A minibinder against molybdopterin converting factor from Cytophagales

The starting design was a helical minibinder of 83 residues that lay with its third and fourth helices against the target, molybdopterin converting factor from Cytophagales. All structures were generated by a model, and all effects on binding were predicted from them rather than measured.

Target sequence: MLKVKAFGKIAEILQQEEFLMERVESTEAMKAYLGTHYPGLKNMKYQIALDKKIMSGDASLTGITEVALLPPFSGG

Starting design: MKEDRKIVKKLAKEVLKDPEIKELMKDLPKKEVIEIVEDNSPFFEEQLENLKEENPKLSKKEVEKKMKKIIKNILKLLFKMAQ

Folding the sequences together gives this model.
Amino acid sequence: MLKVKAFGKIAEILQQEEFLMERVESTEAMKAYLGTHYPGLKNMKYQIALDKKIMSGDASLTGITEVALLPPFSGG
Amino acid sequence: MKEDRKIVKKLAKEVLKDPEIKELMKDLPKKEVIEIVEDNSPFFEEQLENLKEENPKLSKKEVEKKMKKIIKNILKLLFKMAQ
Repeated sequence: MLKVKAFGKIAEILQQEEFLMERVESTEAMKAYLGTHYPGLKNMKYQIALDKKIMSGDASLTGITEVALLPPFSGG
Repeated sequence: MKEDRKIVKKLAKEVLKDPEIKELMKDLPKKEVIEIVEDNSPFFEEQLENLKEENPKLSKKEVEKKMKKIIKNILKLLFKMAQ
């Protein structure tokens, strides 16, 4: 199982700050899984962080046990 | 590119002096604080470029002010994750 922590608006949409999901192979696969199981996230531009590092592209989840979902950031 | 890195490095140092940020990082090892900032510097540079592209009429000072807020918001979340 993969532990997911949701922050900010994402936690509000999911009505939970932390949950477990089945493992998937990559951050791209994770976004597909989340869009299917949580329709409120399907078209949202959230960021995925692995071990306190925000990922800019598709990344392997091999060896990862916890993933953070961060809302879009703005300067205002 | 090199200028963006310098700007991001400067702004991150300023954010680390913010009292709210200091409170979040007070119990974190100094090495971990540095690693979190350094590991995410490429993402900060990407956000700076996006900010400039989306706001081409803003002055350098205005861009840096907005970028500092973005860095602060990101570091708040990353340091909370490190707890």

On binder helix 3, E32 formed a salt bridge with target K52, while I36 and D39 rested against target K52 and K53, respectively. Binder N40 hydrogen-bonded to the backbone of target K52 and I54, F43 lay on target Q47 and I54, and E46 hydrogen-bonded to target S56. On helix 4, binder K66, K69, I70, N73 and I74 followed the target's C-terminal tail from F73 to G75. Binder L77 met target F7, L70, P71 and F73, L78 touched target K52, and M81 reached target F7, K52 and A68. Each candidate was compared with the working design, the best one found up to that point.

1. Binding to the target was examined for K80I, and the prediction was parity with the starting design. Neither lysine nor isoleucine at this helix 4 position kept up a contact with the target, so the added hydrophobic surface apparently had nothing to cover. K80 was retained.

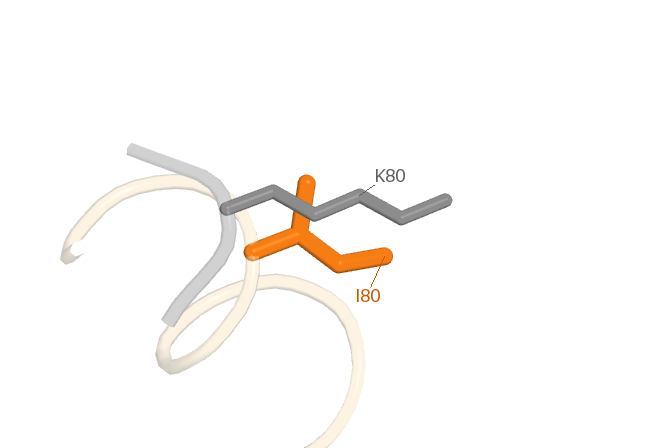
The binder's K80I change, with the old side chain gray and the new one orange; target residues, blue in the close-ups, are here too distant to be drawn. These views use one predicted model apiece and draw its polar contacts as dashes; the text follows the consensus of the predictions, so the two can differ.

2. With L78T in place, the binder was predicted to hold the target more loosely. Leucine on helix 4 had rested against target K52, whereas the shorter, polar threonine only grazed target K52 and I54. New contacts appeared elsewhere (binder F43 with target F73, I74 with target I54, and M81 with target A49), but they seemingly did not make up for the lost nonpolar packing. L78 stayed.

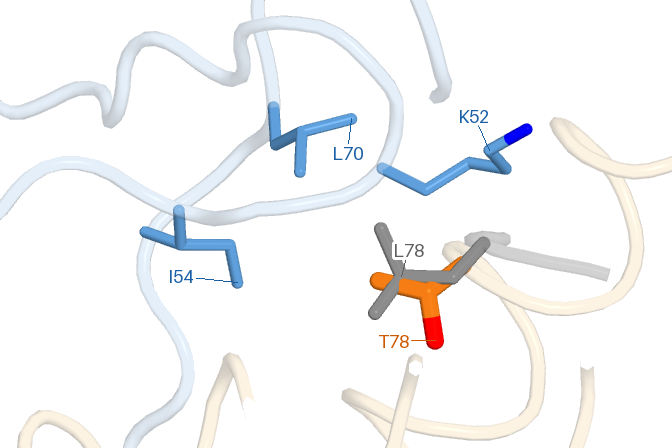
The L78T change beside target K52, I54 and L70.

3. The model estimated that K66R did not appreciably alter binding. Arginine lay against G75 in the target's tail just as lysine had, and one long, positively charged side chain on helix 4 appeared to serve as well as the other. The change was not kept.

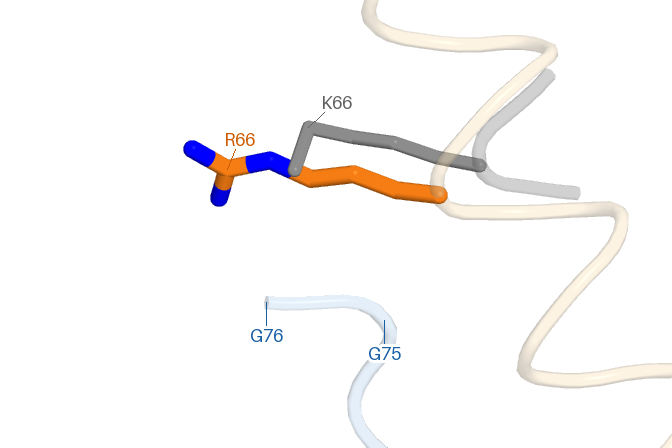
The K66R change with target G75 and G76.

4. For N40R, the computed result was a large loss relative to the working design. Asparagine on helix 3 had hydrogen-bonded to the backbone of target K52 and I54, and with arginine the binder could not be placed reliably on the target. A short amide is well suited to pairing with exposed backbone, and the long, charged replacement probably could not reproduce that geometry. N40 was retained.

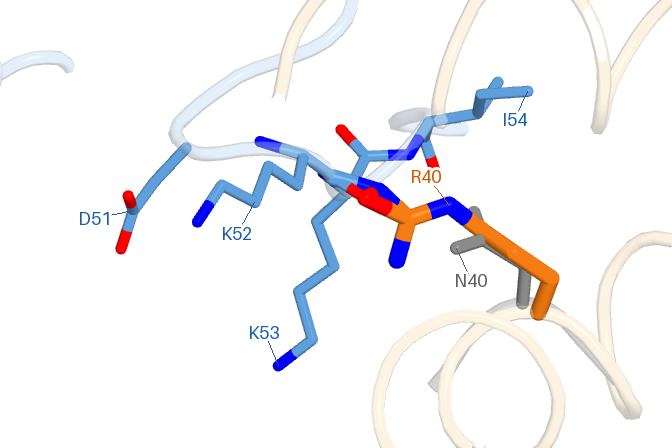
The N40R change near target D51, K52, K53 and I54.

5. Once N40F was introduced, the binder was expected to bind far more loosely. The phenylalanine side chain cannot make the hydrogen bonds that asparagine made to target K52 and I54, and its ring may have been too bulky so close to the backbone. No trustworthy bound arrangement emerged from which to read new contacts, and the change was dropped.

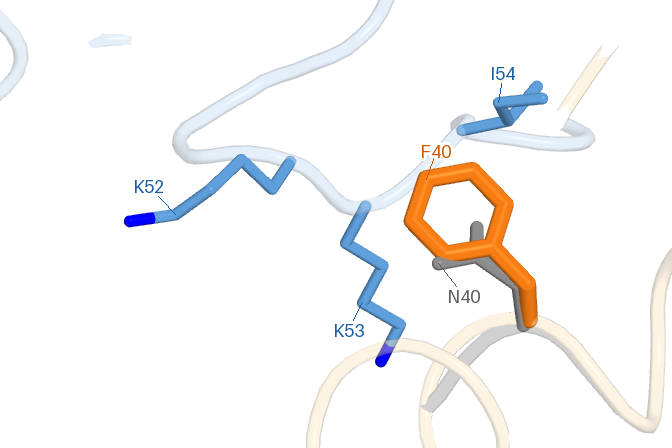
The N40F candidate laid onto the earlier design's pose, with target K52, K53 and I54.

6. By the model's estimate, F43Y left binding about the same. Both aromatic rings lay on target Q47 and I54 from helix 3, and the added hydroxyl found no hydrogen-bonding partner on the target. The working design kept F43.

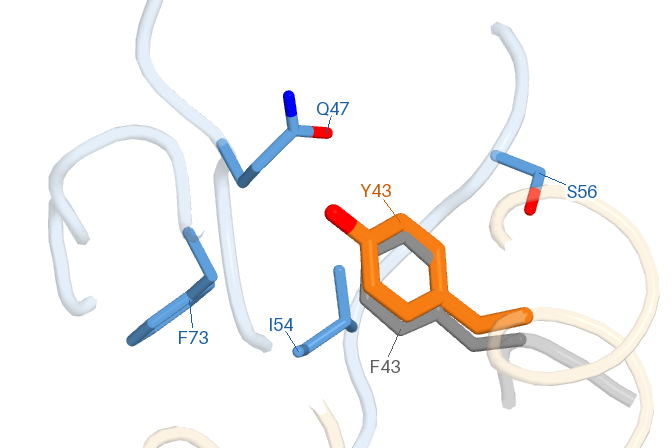
The F43Y change among target Q47, I54, S56 and F73.

7. Binding was next assessed for M81L, and the prediction was a gain over the working design. Methionine on helix 4 had touched target F7, K52 and A68, while leucine kept only the two strand residues, F7 and A68. The contacts alone did not explain the gain, though a less flexible hydrophobic side chain may settle on this nonpolar patch at a lower cost. M81L was carried forward.

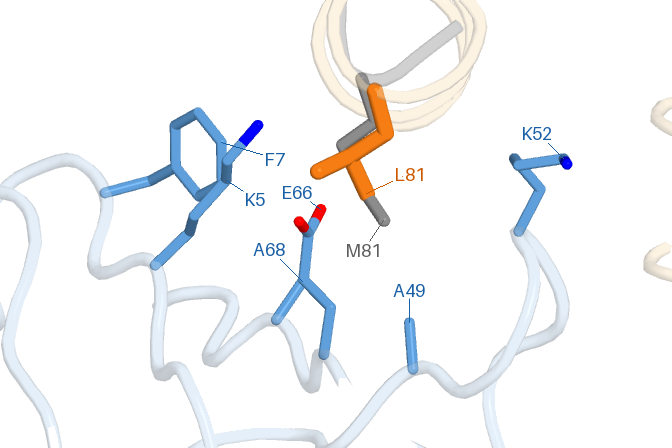
The M81L change with nearby target residues, including F7, A49, K52 and A68.

8. With D4M, the binder was predicted to bind as before. This position lay on helix 1, away from the interface, and neither aspartate nor methionine engaged the target in a lasting way. The change was set aside.

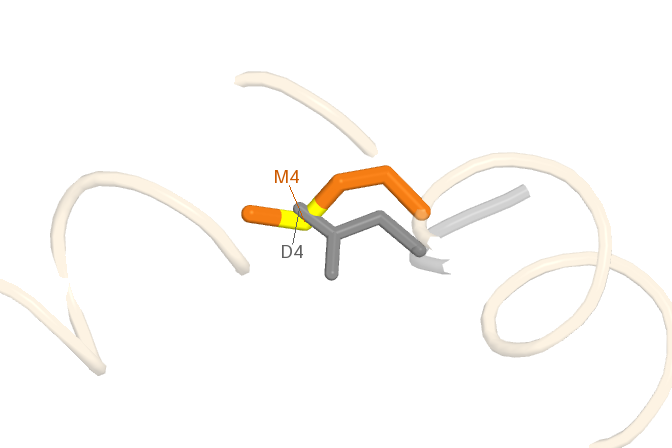
The D4M change, with no target residue near enough to be drawn.

9. The model indicated that D39A made little difference to binding. Alanine on helix 3 still touched target K53, as aspartate had, although the salt bridge between binder E32 and target K52 disappeared. This suggested that neither the charge at position 39 nor that salt bridge was essential. D39 remained.

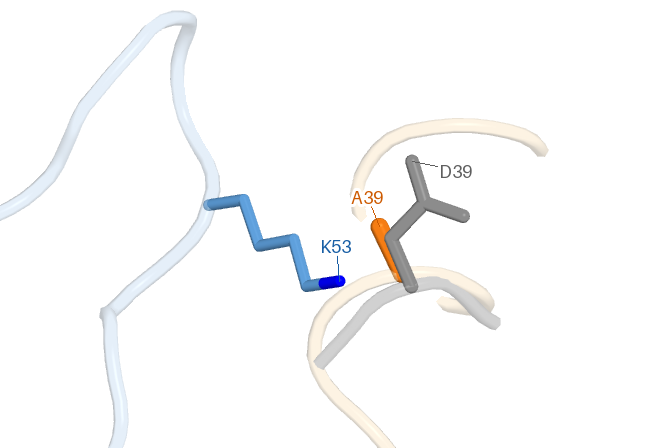
The D39A change next to target K53.

10. K66R was examined again, now alongside L81, and the computed result was parity with the working design. Lysine and arginine once more made the same contact with target G75, and the guanidinium group gained no new partner. K66 was retained.

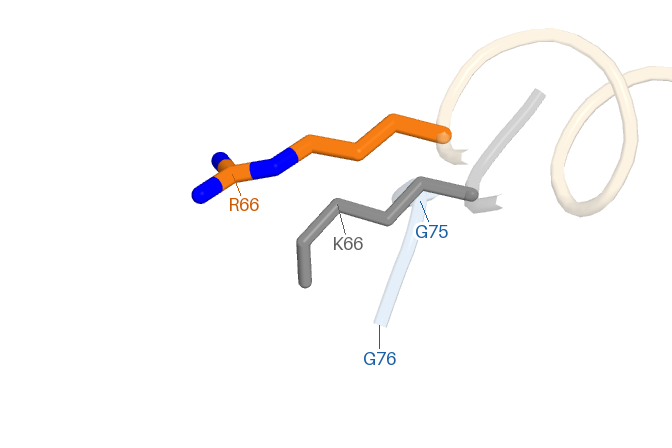
The K66R change shown against target G75 and G76.

11. Once N40W was made, the binder was predicted to bind much more weakly. The compact amide that had paired with the backbone of target K52 and I54 gave way to a large indole, and the model found no dependable placement for the binder. Together with arginine and phenylalanine, this pointed to a site needing a small hydrogen-bonding group, although these candidates did not separate added bulk from lost bonds. N40 stayed.

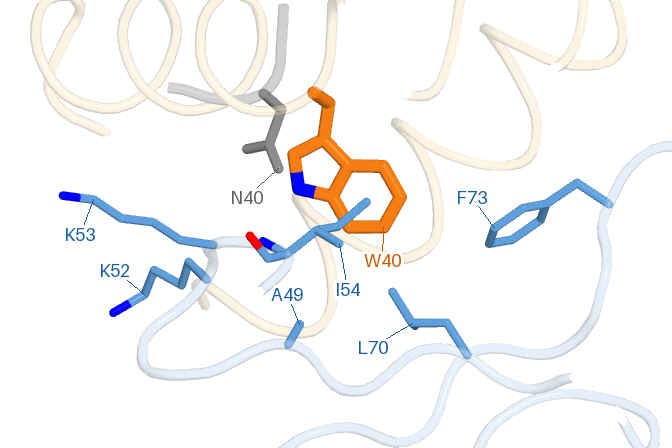
The N40W change with target A49, K52, K53, I54, L70 and F73.

12. The model estimated that N73D boosted binding. On binder helix 4, asparagine and the similarly shaped aspartate both leaned on target F73, so the contacts offered no explanation. The new negative charge might have suited the lysine-rich helix around it. N73D joined M81L in the working design.

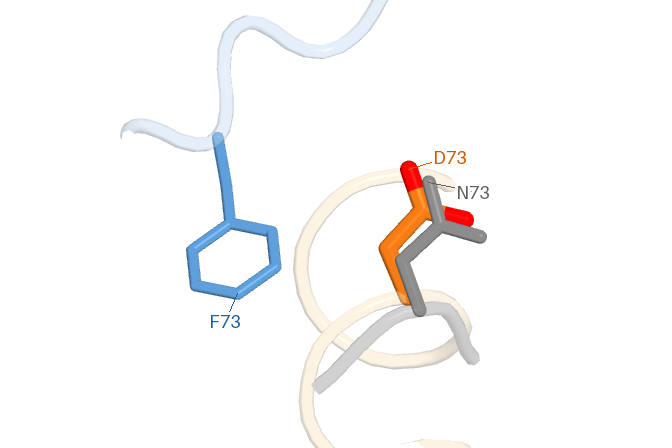
The binder's N73D change beside target F73.

13. For I74A, the predicted result was a gain over the working design. Isoleucine on helix 4 had by this stage been touching target I54 and F73, and alanine kept only F73. Meanwhile, binder F43 gained a contact with target F73, and L78 gained one with target I54. The β-branched isoleucine may have fitted awkwardly, and removing it perhaps let its neighbours settle against the target. I74A was carried forward.

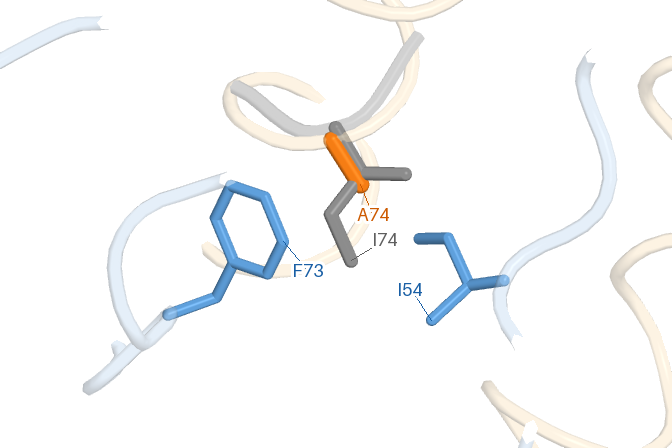
The I74A change with target I54 and F73.

14. With A82D in place, the binder was expected to hold the target far more loosely. Alanine near the end of helix 4 had rested against target K52, and aspartate kept that contact and added a salt bridge to the same lysine. The contacts therefore did not account for the loss. One possibility was that stripping water from the carboxylate cost more than the ion pair returned. A82 was kept.

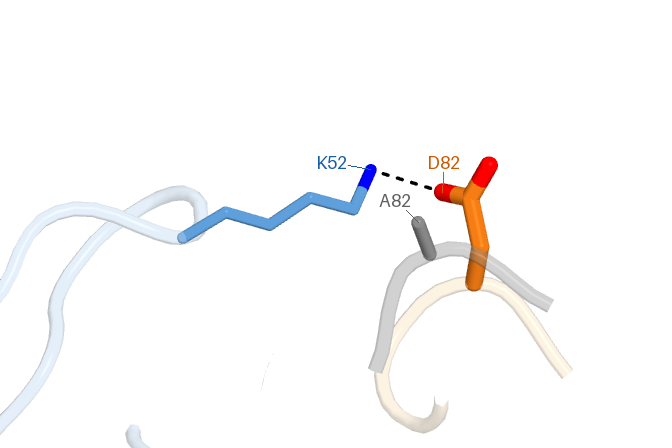
The A82D change next to target K52.

15. According to the model, R5K left binding essentially unchanged. The change preserved a positive charge on binder helix 1, where neither side chain had a persistent contact with the target. It was not adopted.

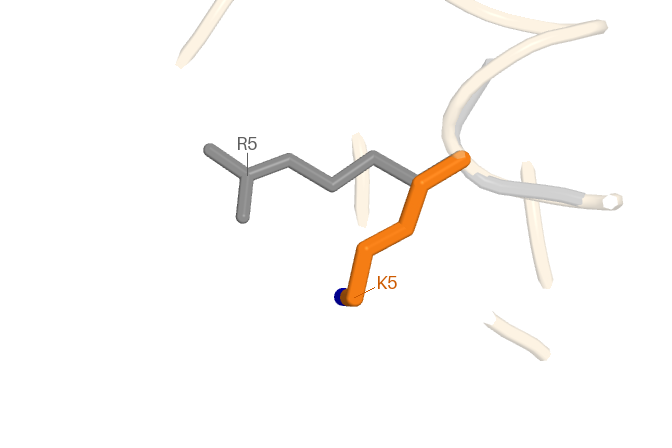
The binder's R5K change, with no target residue within drawing range.

16. Binding was examined for A74Y, and the prediction was a gain over the working design. Alanine had touched only target F73, whereas tyrosine reached target Q47, I54, L70 and F73 and hydrogen-bonded to the backbone of target P71 and F73. Binder F43 and I70 lost their contacts with target F73, and L77 lost its contact with target P71. A ring on this largely nonpolar surface, with a hydroxyl able to pair with backbone, plausibly outweighed those losses. Since alanine had improved on isoleucine and tyrosine on alanine, shape and chemistry seemed to matter more here than size alone. A74Y was kept.

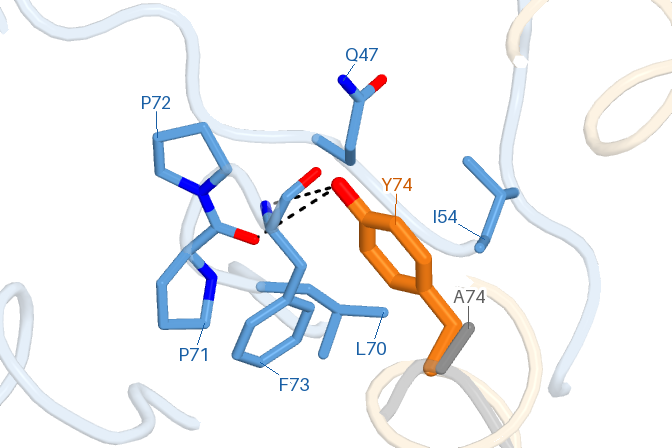
The A74Y change among target Q47, I54, L70, P71, P72 and F73.

The best design overall carried M81L, N73D and I74Y, the last reached by way of alanine. It was predicted to bind far better than the starting design, and its interface was modelled with confidence.

Final design: MKEDRKIVKKLAKEVLKDPEIKELMKDLPKKEVIEIVEDNSPFFEEQLENLKEENPKLSKKEVEKKMKKIIKDYLKLLFKLAQ

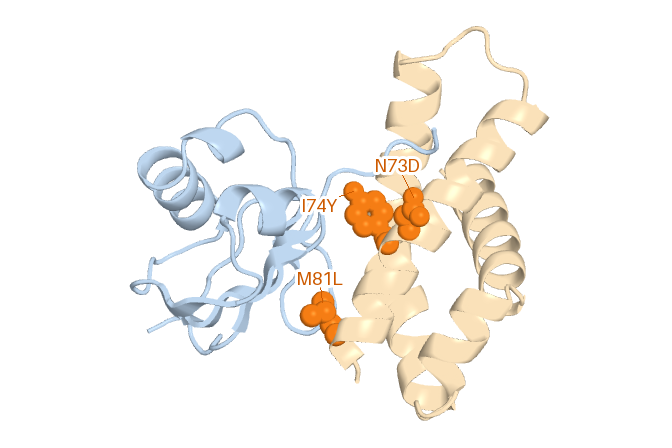
The whole final complex, with the target pale blue, the binder pale orange and the side chains that differ from the start shown as orange spheres.

Taken together, the predictions favored a binder that hydrogen-bonded to the target's backbone in two places and covered the nearby surface with nonpolar side chains. Binder position 40 called for asparagine, paired with target K52 and I54, and position 74 did best with tyrosine, paired with target P71 and F73. Around them, the favored interface had an aromatic ring at 43 over target Q47 and I54, leucine at 78 against target K52 and I54, and leucine at 81 on target F7 and A68. Binder L77 covered target F7, L70 and F73 but was never varied. Aspartate was preferred to asparagine at binder position 73, while the changes tried at 4, 5, 39, 66 and 80 made little difference. The predictions argued against bulky replacements for binder N40, a short polar residue such as threonine at 78, and aspartate at 82, even though it formed a salt bridge with target K52.